Biochemist: The target is the ArnR1-like winged helix-turn-helix domain-containing protein from Geoglobus acetivorans, and the binder is a nanobody, numbered sequentially along the chain shown.

Target sequence: MKKRSELEIMISILEIARDEVLKTRIVYGSNLNFKIATRYIDRLSEMELIMKYRKEGKTYYKTTEKGLKFIRKYKEMF

Starting nanobody sequence: DVQLVESGGGLVQPGGSLRLSCAASESISKYYLLAWYRQGPGEQRELVAVIVGERSGAYADSVKGRFTISRDNAKNMVYLLMSNLRPEDTAVYYCNRFEGEPWGQGTQVTVSS

This is the structural model for those sequences.
């Protein structure tokens, strides 16, 4: 099995969060552990590609419009 | 706002080489992702190469094996080394940290015999 690049991992997270999700969905969906997934999510948030917000006592994540455009541009490279 | 100034474009014959440079108005060491884009006549701006941290992240299939992205954080520069250039590479080239604003003016590359 080929080792995923950091860019592939970032895209995977953005794809998972197209619809509003909890962090656990990102962790399991991207095949990461919580510490690593948090680091990627923080970077993606800094780049404004994913947003996080509180709702009913839980923290949710959703890919931004900039994030969706980034996914499209990335895929168009291939 | 970070200002990005692209340079190094020009007129070159097919098969030729150019190195594009991108000078940033602030330290680029804080930008985890940097990229080169290009826009041909009547086309949308397309992503050509991405560098993540100090490593090459990805290249568009149309340029793979011919272009190399690099960064020099000490000089606040991003580079795109282009070799074996083709007429299809004719475009205005831009550097950016992703789809961020603002965009620079770009640098024109024209590949023609």
């Amino acid at each position: 099995m080929k080792k995923r690049s950091e860019l592939e991992i970032m895209i995977s997270i953005l794809e998972i969060a197209r619809d509003e999700v909890l962090k656990t969905r990102i962790v399991y969906g991207s095949n990461l552990n919580f510490k690593i997934a948090t680091r990627y999510i923080d970077r993606l948030s800094e780049m404004e590609l994913i947003m996080k917000y509180r709702k009913e006592g839980k923290t949710y994540y959703k890919t931004t419009e900039k994030g969706l455009k980034f996914i499209r541009k990335y895929k168009e490279m291939f | 706002d970070v200002q990005l100034v692209e340079s190094g474009g020009g007129l070159v014959q097919p098969g030729g080489s150019l190195r594009l440079s991108c000078a940033a108005s602030e330290s680029i060491s804080k930008y985890y992702l940097l990229a080169w884009y290009r826009q041909g006549p009547g086309e949308q701006r397309e992503l050509v190469a991405v560098i993540v941290g100090e490593r090459s992240g990805a290249y568009a299939d149309s340029v793979k094996g011919r272009f190399t992205i690099s960064r020099d954080n000490a000089k606040n520069m991003v580079y795109l080394l282009m070799s074996n250039l083709r007429p299809e590479d004719t475009a205005v080239y831009y550097c950016n940290r992703f789809e961020g604003e603002p965009w620079g003016q770009g640098t024109q590359v024209t590949v023609s015999s």

Structures and binding changes alike are computed, not measured: each change reflects how a structure prediction model rates that variant's interface. First, Phe98 to Gly in CDR3. Phe98 packs against the target's Met47. Does this replacement weaken or strengthen predicted binding?

Structural biologist: It weakens it, by a large margin in the predictions, so the starting design stays the current lead. The model no longer settles on a reliable placement for the nanobody, so there are no new contacts to read. Glycine has no side chain to cover Met47, and that lost hydrophobic contact is a likely reason.

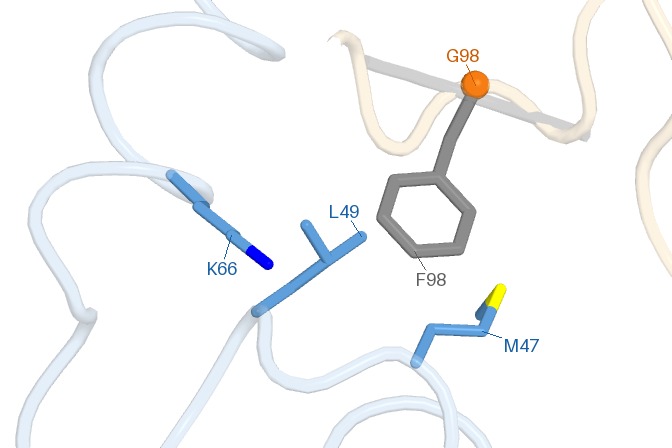
Phe98 to Gly, with the old side chain in gray, the new residue in orange and the target's Met47, Leu49 and Lys66 in blue. In every panel, a dashed line is a polar contact in that particular model; the text goes by what most predictions agree on, which may be fewer bonds.

Biochemist: Next, a CDR1 pair: Ile28 to Leu with Tyr32 to Pro. Ile28 has no steady contact with the target. Tyr32 hydrogen-bonds to the target's Glu6 and Arg43 and packs on Met10 and Arg43. Stronger binder, weaker binder or no change?

Structural biologist: Weaker binder, by prediction, and the lead is unchanged. The binding pose becomes too uncertain to interpret. Proline can't reproduce tyrosine's aromatic, hydrogen-bonding side chain, which probably matters, but the two replacements came together and the result can't be pinned on either one.

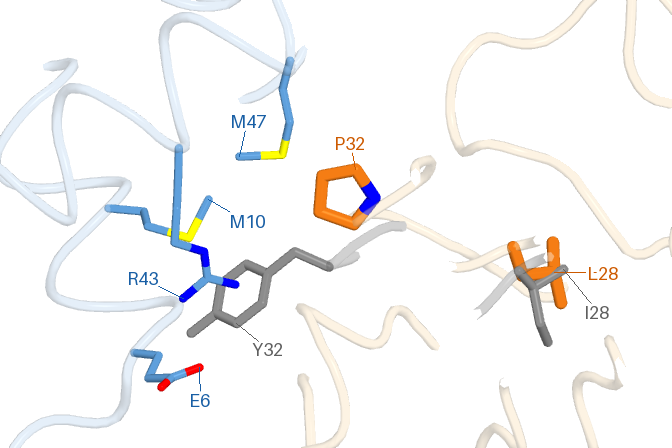
Tyr32 to Pro and Ile28 to Leu, shown with the target's Glu6, Met10, Arg43 and Met47.

Biochemist: Leu33, also in CDR1, packs on the target's Met10, Met47 and Phe70. Does Leu33 to Ile undermine what the current lead already does well?

Structural biologist: Yes, the model expects weaker binding, and the lead stands. Ile33 still touches the same three target residues. The losses are elsewhere: Tyr32 gives up its hydrogen bond to the target's Arg43, and Arg45 loses the one its backbone makes to Lys73. Isoleucine is as greasy as leucine but branches closer to the backbone, so a subtle difference in shape may be disturbing the neighbors.

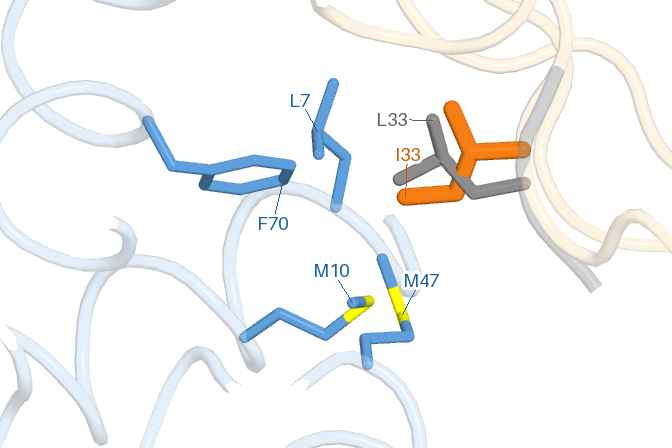
Leu33 to Ile, shown with the target's Leu7, Met10, Met47 and Phe70.

Biochemist: Now two CDR2 replacements together: Val50 to Ser and Arg55 to Tyr. Val50 packs on the target's Leu7, while Arg55 only grazes Glu6. Do they weaken or strengthen binding?

Structural biologist: They weaken it greatly, as modelled, so neither is kept. No dependable pose remains. Serine is smaller and more polar than valine, a poor match for Leu7, and that may contribute. Still, this design can't separate its effect from that of Tyr55.

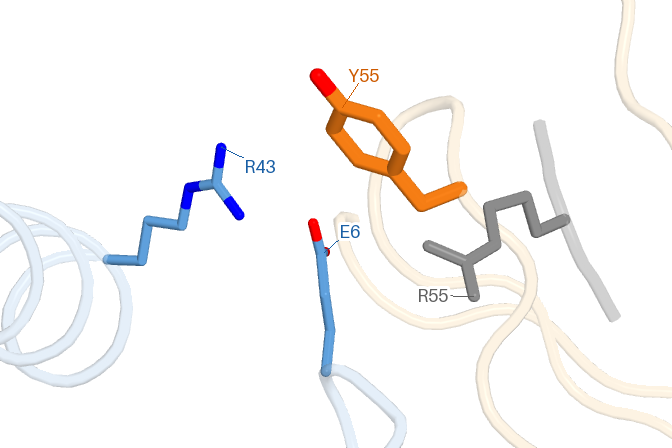
Arg55 to Tyr, shown with the target's Glu6 and Arg43.

Biochemist: Take position 50 alone, then: Val50 to Ile, starting from the valine that packs on Leu7. Stronger, weaker or no change?

Structural biologist: Stronger binder, according to the prediction, and Ile50 is carried forward in a new current lead. It keeps the contact with the target's Leu7 and adds one with Met77. Phe98 also gains packing on Lys73. The likely reason is size: isoleucine offers slightly more hydrophobic surface than valine.

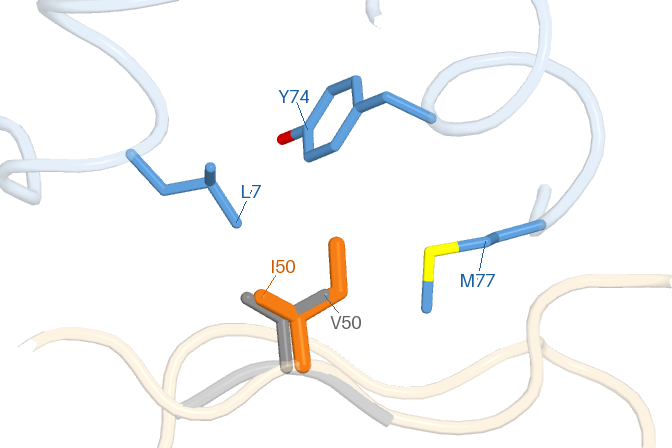
Val50 to Ile, shown with the target's Leu7, Tyr74 and Met77.

Biochemist: With Ile50 in place, consider Leu33 to Ser. In this lead, Leu33 packs on the target's Met47 and Phe70. Does the replacement undermine the design?

Structural biologist: Yes, severely, in the model's view, and the Ile50 design remains the lead. The nanobody's placement is no longer trustworthy. Serine is small and polar, so it probably can't replace leucine's hydrophobic contact with Met47 and Phe70.

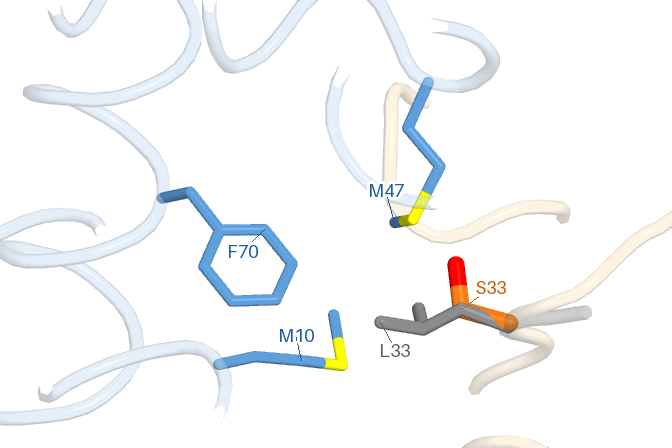
Leu33 to Ser, shown with the target's Met10, Met47 and Phe70.

Biochemist: What about Leu33 to Ile again, now paired with Ala58 to Gly in CDR2? Leu33 packs on Met47 and Phe70; Ala58 makes only marginal contact with the target's Leu7, Tyr74, Met77 and Phe78. Weaker or stronger?

Structural biologist: Weaker, by prediction, so both are dropped. Ile33 packs on Met10 and Met47 but not Phe70, and Gly58 keeps only a faint contact with Met77. Ile50 trades Met77 for Phe70, while Phe98 gains packing on Leu49 and a backbone hydrogen bond to Lys66. Those gains evidently don't compensate. Isoleucine at 33 was also unfavorable alone, but the share due to Gly58 is unknown.

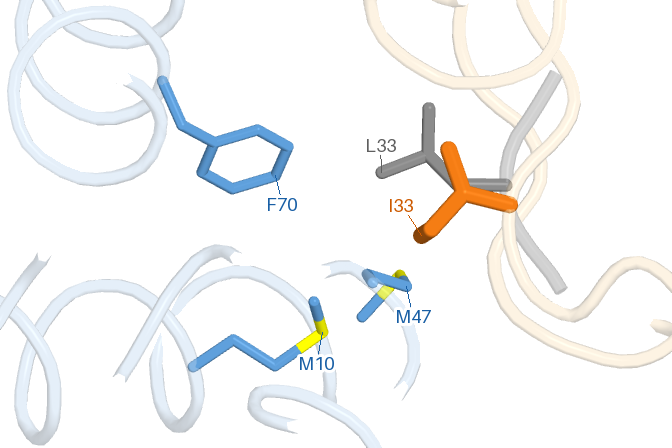
Leu33 to Ile, shown with the target's Met10, Met47 and Phe70.

Biochemist: Back to Tyr32, this time to His. The tyrosine hydrogen-bonds to the target's Glu6 and Arg43 and packs on Arg43 and Met47. Which bin: stronger, weaker or no change?

Structural biologist: No change to speak of in predicted binding, and the lead keeps Tyr32. His32 retains the hydrogen bond to Glu6 but not the one to Arg43, and it packs on both of those residues. Phe98 loses its packing on Lys73. Histidine is also aromatic and polar, which may be why it is tolerated.

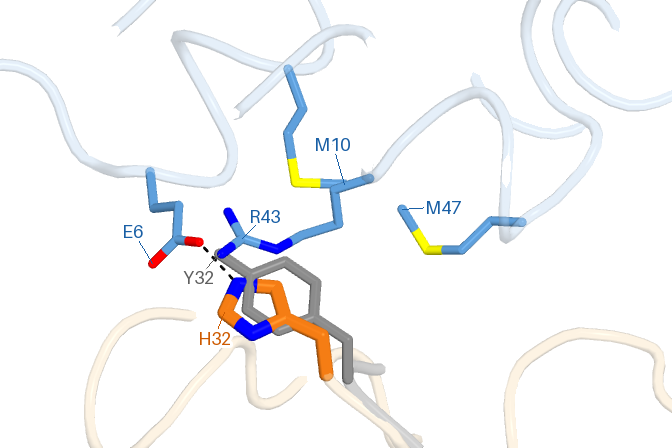
Tyr32 to His, shown with the target's Glu6, Met10, Arg43 and Met47.

Biochemist: Next, Ile50 to Leu together with Phe98 to Asp. Ile50 packs on the target's Leu7 and Met77, and Phe98 on Phe70 and Lys73. Does the pair undermine the current lead?

Structural biologist: Yes, the predicted loss is large, and the lead is unchanged. No credible pose survives. Aspartate puts a charge where a hydrophobic ring met Phe70, a plausible problem despite the nearby lysines. Leu50 changed at the same time, so its part is unresolved.

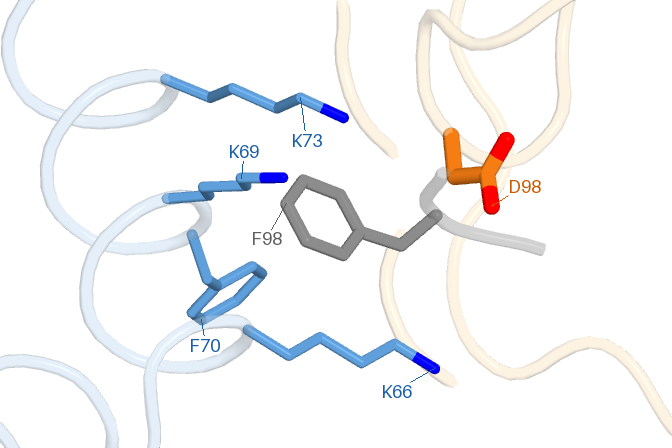
Phe98 to Asp, shown with the target's Lys66, Lys69, Phe70 and Lys73.

Biochemist: And Phe98 to Val on its own, giving up a ring that packs on Phe70 and Lys73? Does that weaken or strengthen binding?

Structural biologist: It strengthens it, the model predicts, and Val98 joins Ile50 in the new current lead. Val98 still packs on Phe70, though not on Lys73. Around it, Leu33 gains Met10, while Ile50 and Glu99 both gain Phe70. A smaller hydrophobic side chain may let its neighbors share that surface.

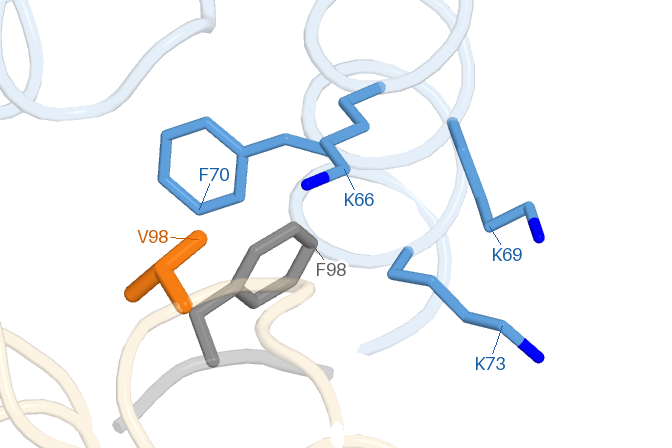
Phe98 to Val, shown with the target's Lys66, Lys69, Phe70 and Lys73.

Biochemist: Leu33 now packs on the target's Leu7, Met10, Met47 and Phe70. Sort Leu33 to Phe: stronger, weaker or no change?

Structural biologist: Much weaker binder, by prediction, so Leu33 stays. Phe33 touches all four of the same residues, and the one listed loss is Val52's packing on Glu6. Those contacts don't explain so large a drop. Crowding by the bulkier ring is possible, but only a guess.

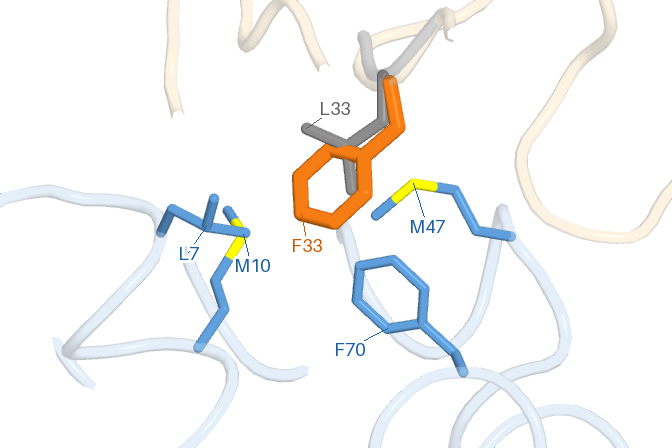
Leu33 to Phe, shown with the target's Leu7, Met10, Met47 and Phe70.

Biochemist: Consider Tyr32 to Gly with Ala58 to Leu. Tyr32 hydrogen-bonds to Glu6 and Arg43 and packs on both, plus Met10. Ala58 lies at the edge of Leu7, Tyr74, Met77 and Phe78. Does the pair undermine the lead?

Structural biologist: Yes, and heavily, in the predictions; neither is kept. The model can't place this nanobody with confidence. Glycine removes everything Tyr32's side chain offers, a likely contributor, but Leu58 could also be at fault.

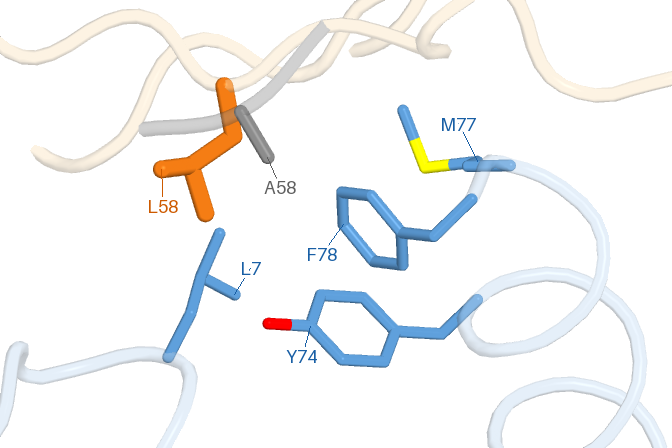
Ala58 to Leu, shown with the target's Leu7, Tyr74, Met77 and Phe78.

Biochemist: Ala58 to Asp alone, then, from the same marginal contacts. Weaker or stronger?

Structural biologist: Weaker, as computed, and Ala58 remains. Yet Asp58 packs on the target's Leu7 and Tyr74 and hydrogen-bonds to Tyr74, so more contact doesn't mean a better prediction here. Placing a charge beside largely hydrophobic residues may cost more than the hydrogen bond returns.

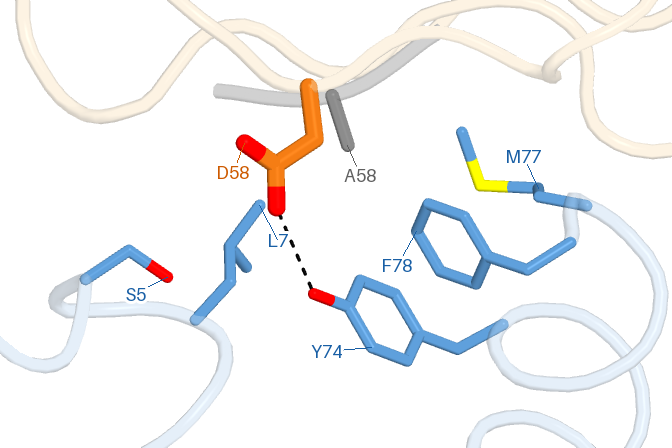
Ala58 to Asp, shown with the target's Ser5, Leu7, Tyr74, Met77 and Phe78.

Biochemist: In CDR3, Glu99 packs on the target's Lys69 and Phe70. Which bin suits Glu99 to Lys?

Structural biologist: Weaker binder, with a large predicted drop, so Glu99 is retained. The pose is lost to uncertainty. The replacement reverses the charge near the target's Lys66, Lys69 and Lys73, so repulsion between like charges is the likely reason.

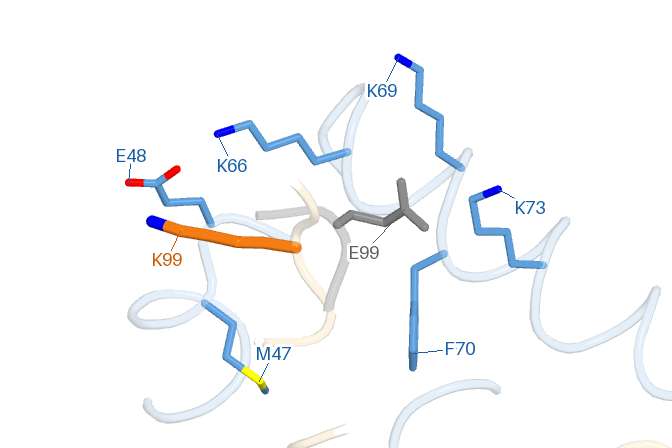
Glu99 to Lys, shown with the target's Met47, Glu48, Lys66, Lys69, Phe70 and Lys73.

Biochemist: Would an acid work next door? Val98 packs on Phe70; does Val98 to Glu undermine the lead?

Structural biologist: Yes, badly, the model suggests, and Val98 stays. Again there is no reliable pose. A charged side chain is a poor substitute for a hydrophobic one against Phe70, and the lysines nearby don't appear to rescue it.

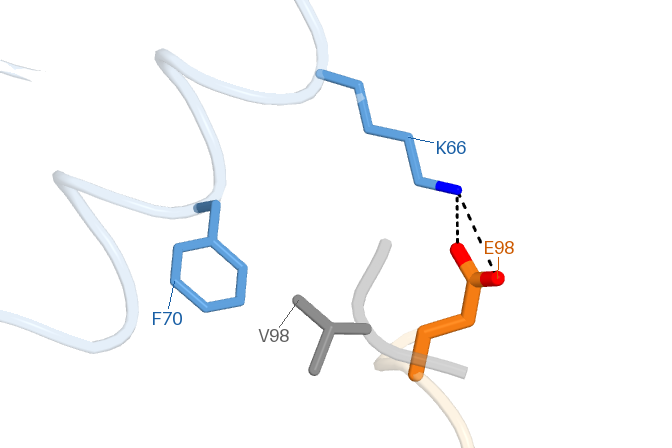
Val98 to Glu, shown with the target's Lys66 and Phe70.

Biochemist: Now Tyr32 to Trp with Val98 to Ala. Tyr32 hydrogen-bonds to Glu6 and Arg43 and packs on both and on Met10; Val98 packs on Phe70. Do they weaken or strengthen binding?

Structural biologist: They strengthen it, by prediction, and both are carried forward alongside Ile50. Trp32 gives up the hydrogen bonds but packs on the target's Met10, Tyr40, Arg43 and Met47. Ala98 packs on Leu49 and Phe70. Leu47 also gains Tyr74, and Glu99 gains Lys66. Tryptophan's broad aromatic surface may outweigh the lost hydrogen bonds, though the pair can't be split.

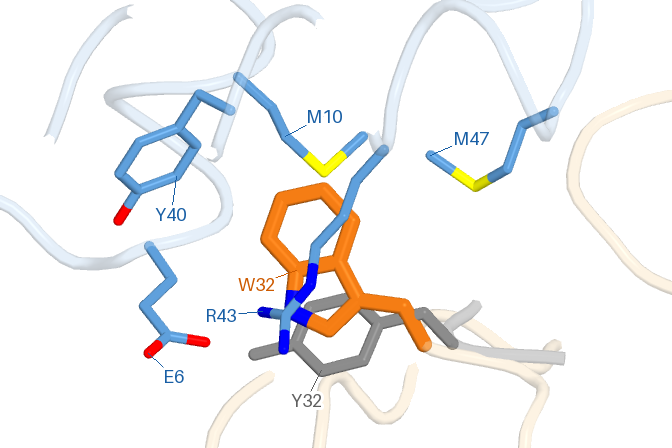
Tyr32 to Trp, shown with the target's Glu6, Met10, Tyr40, Arg43 and Met47.

Biochemist: Which design finishes as the overall best, and what does this target want from a binder?

Structural biologist: That last one, with Trp32, Ile50 and Ala98, which is predicted to bind far better than the start.

Final nanobody sequence: DVQLVESGGGLVQPGGSLRLSCAASESISKYWLLAWYRQGPGEQRELVAIIVGERSGAYADSVKGRFTISRDNAKNMVYLLMSNLRPEDTAVYYCNRAEGEPWGQGTQVTVSS

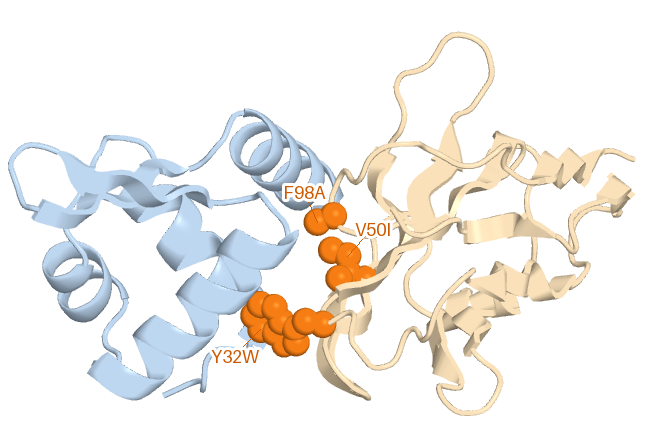
The whole final complex, with the target in pale blue, the nanobody in pale orange and the side chains that differ from the start as orange spheres.

The predictions favor a hydrophobic binder surface flanked by a negative charge. Position 33 wants leucine, against Met10 and Phe70; serine, isoleucine and phenylalanine all fare worse. Position 50 wants a hydrophobic side chain, with isoleucine better than valine against Leu7, Phe70 and Met77. Position 32 favors an aromatic: histidine matches tyrosine, and tryptophan looks promising, though it was only seen together with Ala98.

At position 98, a small hydrophobic side chain suits Phe70. Valine beats phenylalanine, and alanine is accepted alongside Trp32, while glycine and acids go with large losses. Position 99 should stay acidic, facing Lys66 and Lys69. Position 58 is best left as alanine, since aspartate weakens the prediction despite adding contacts. Leu47, Val52 and Ala60 add further packing, and the backbones of Arg45 and Asp61 hydrogen-bond to the target, but none of these five was varied, so their importance is untested.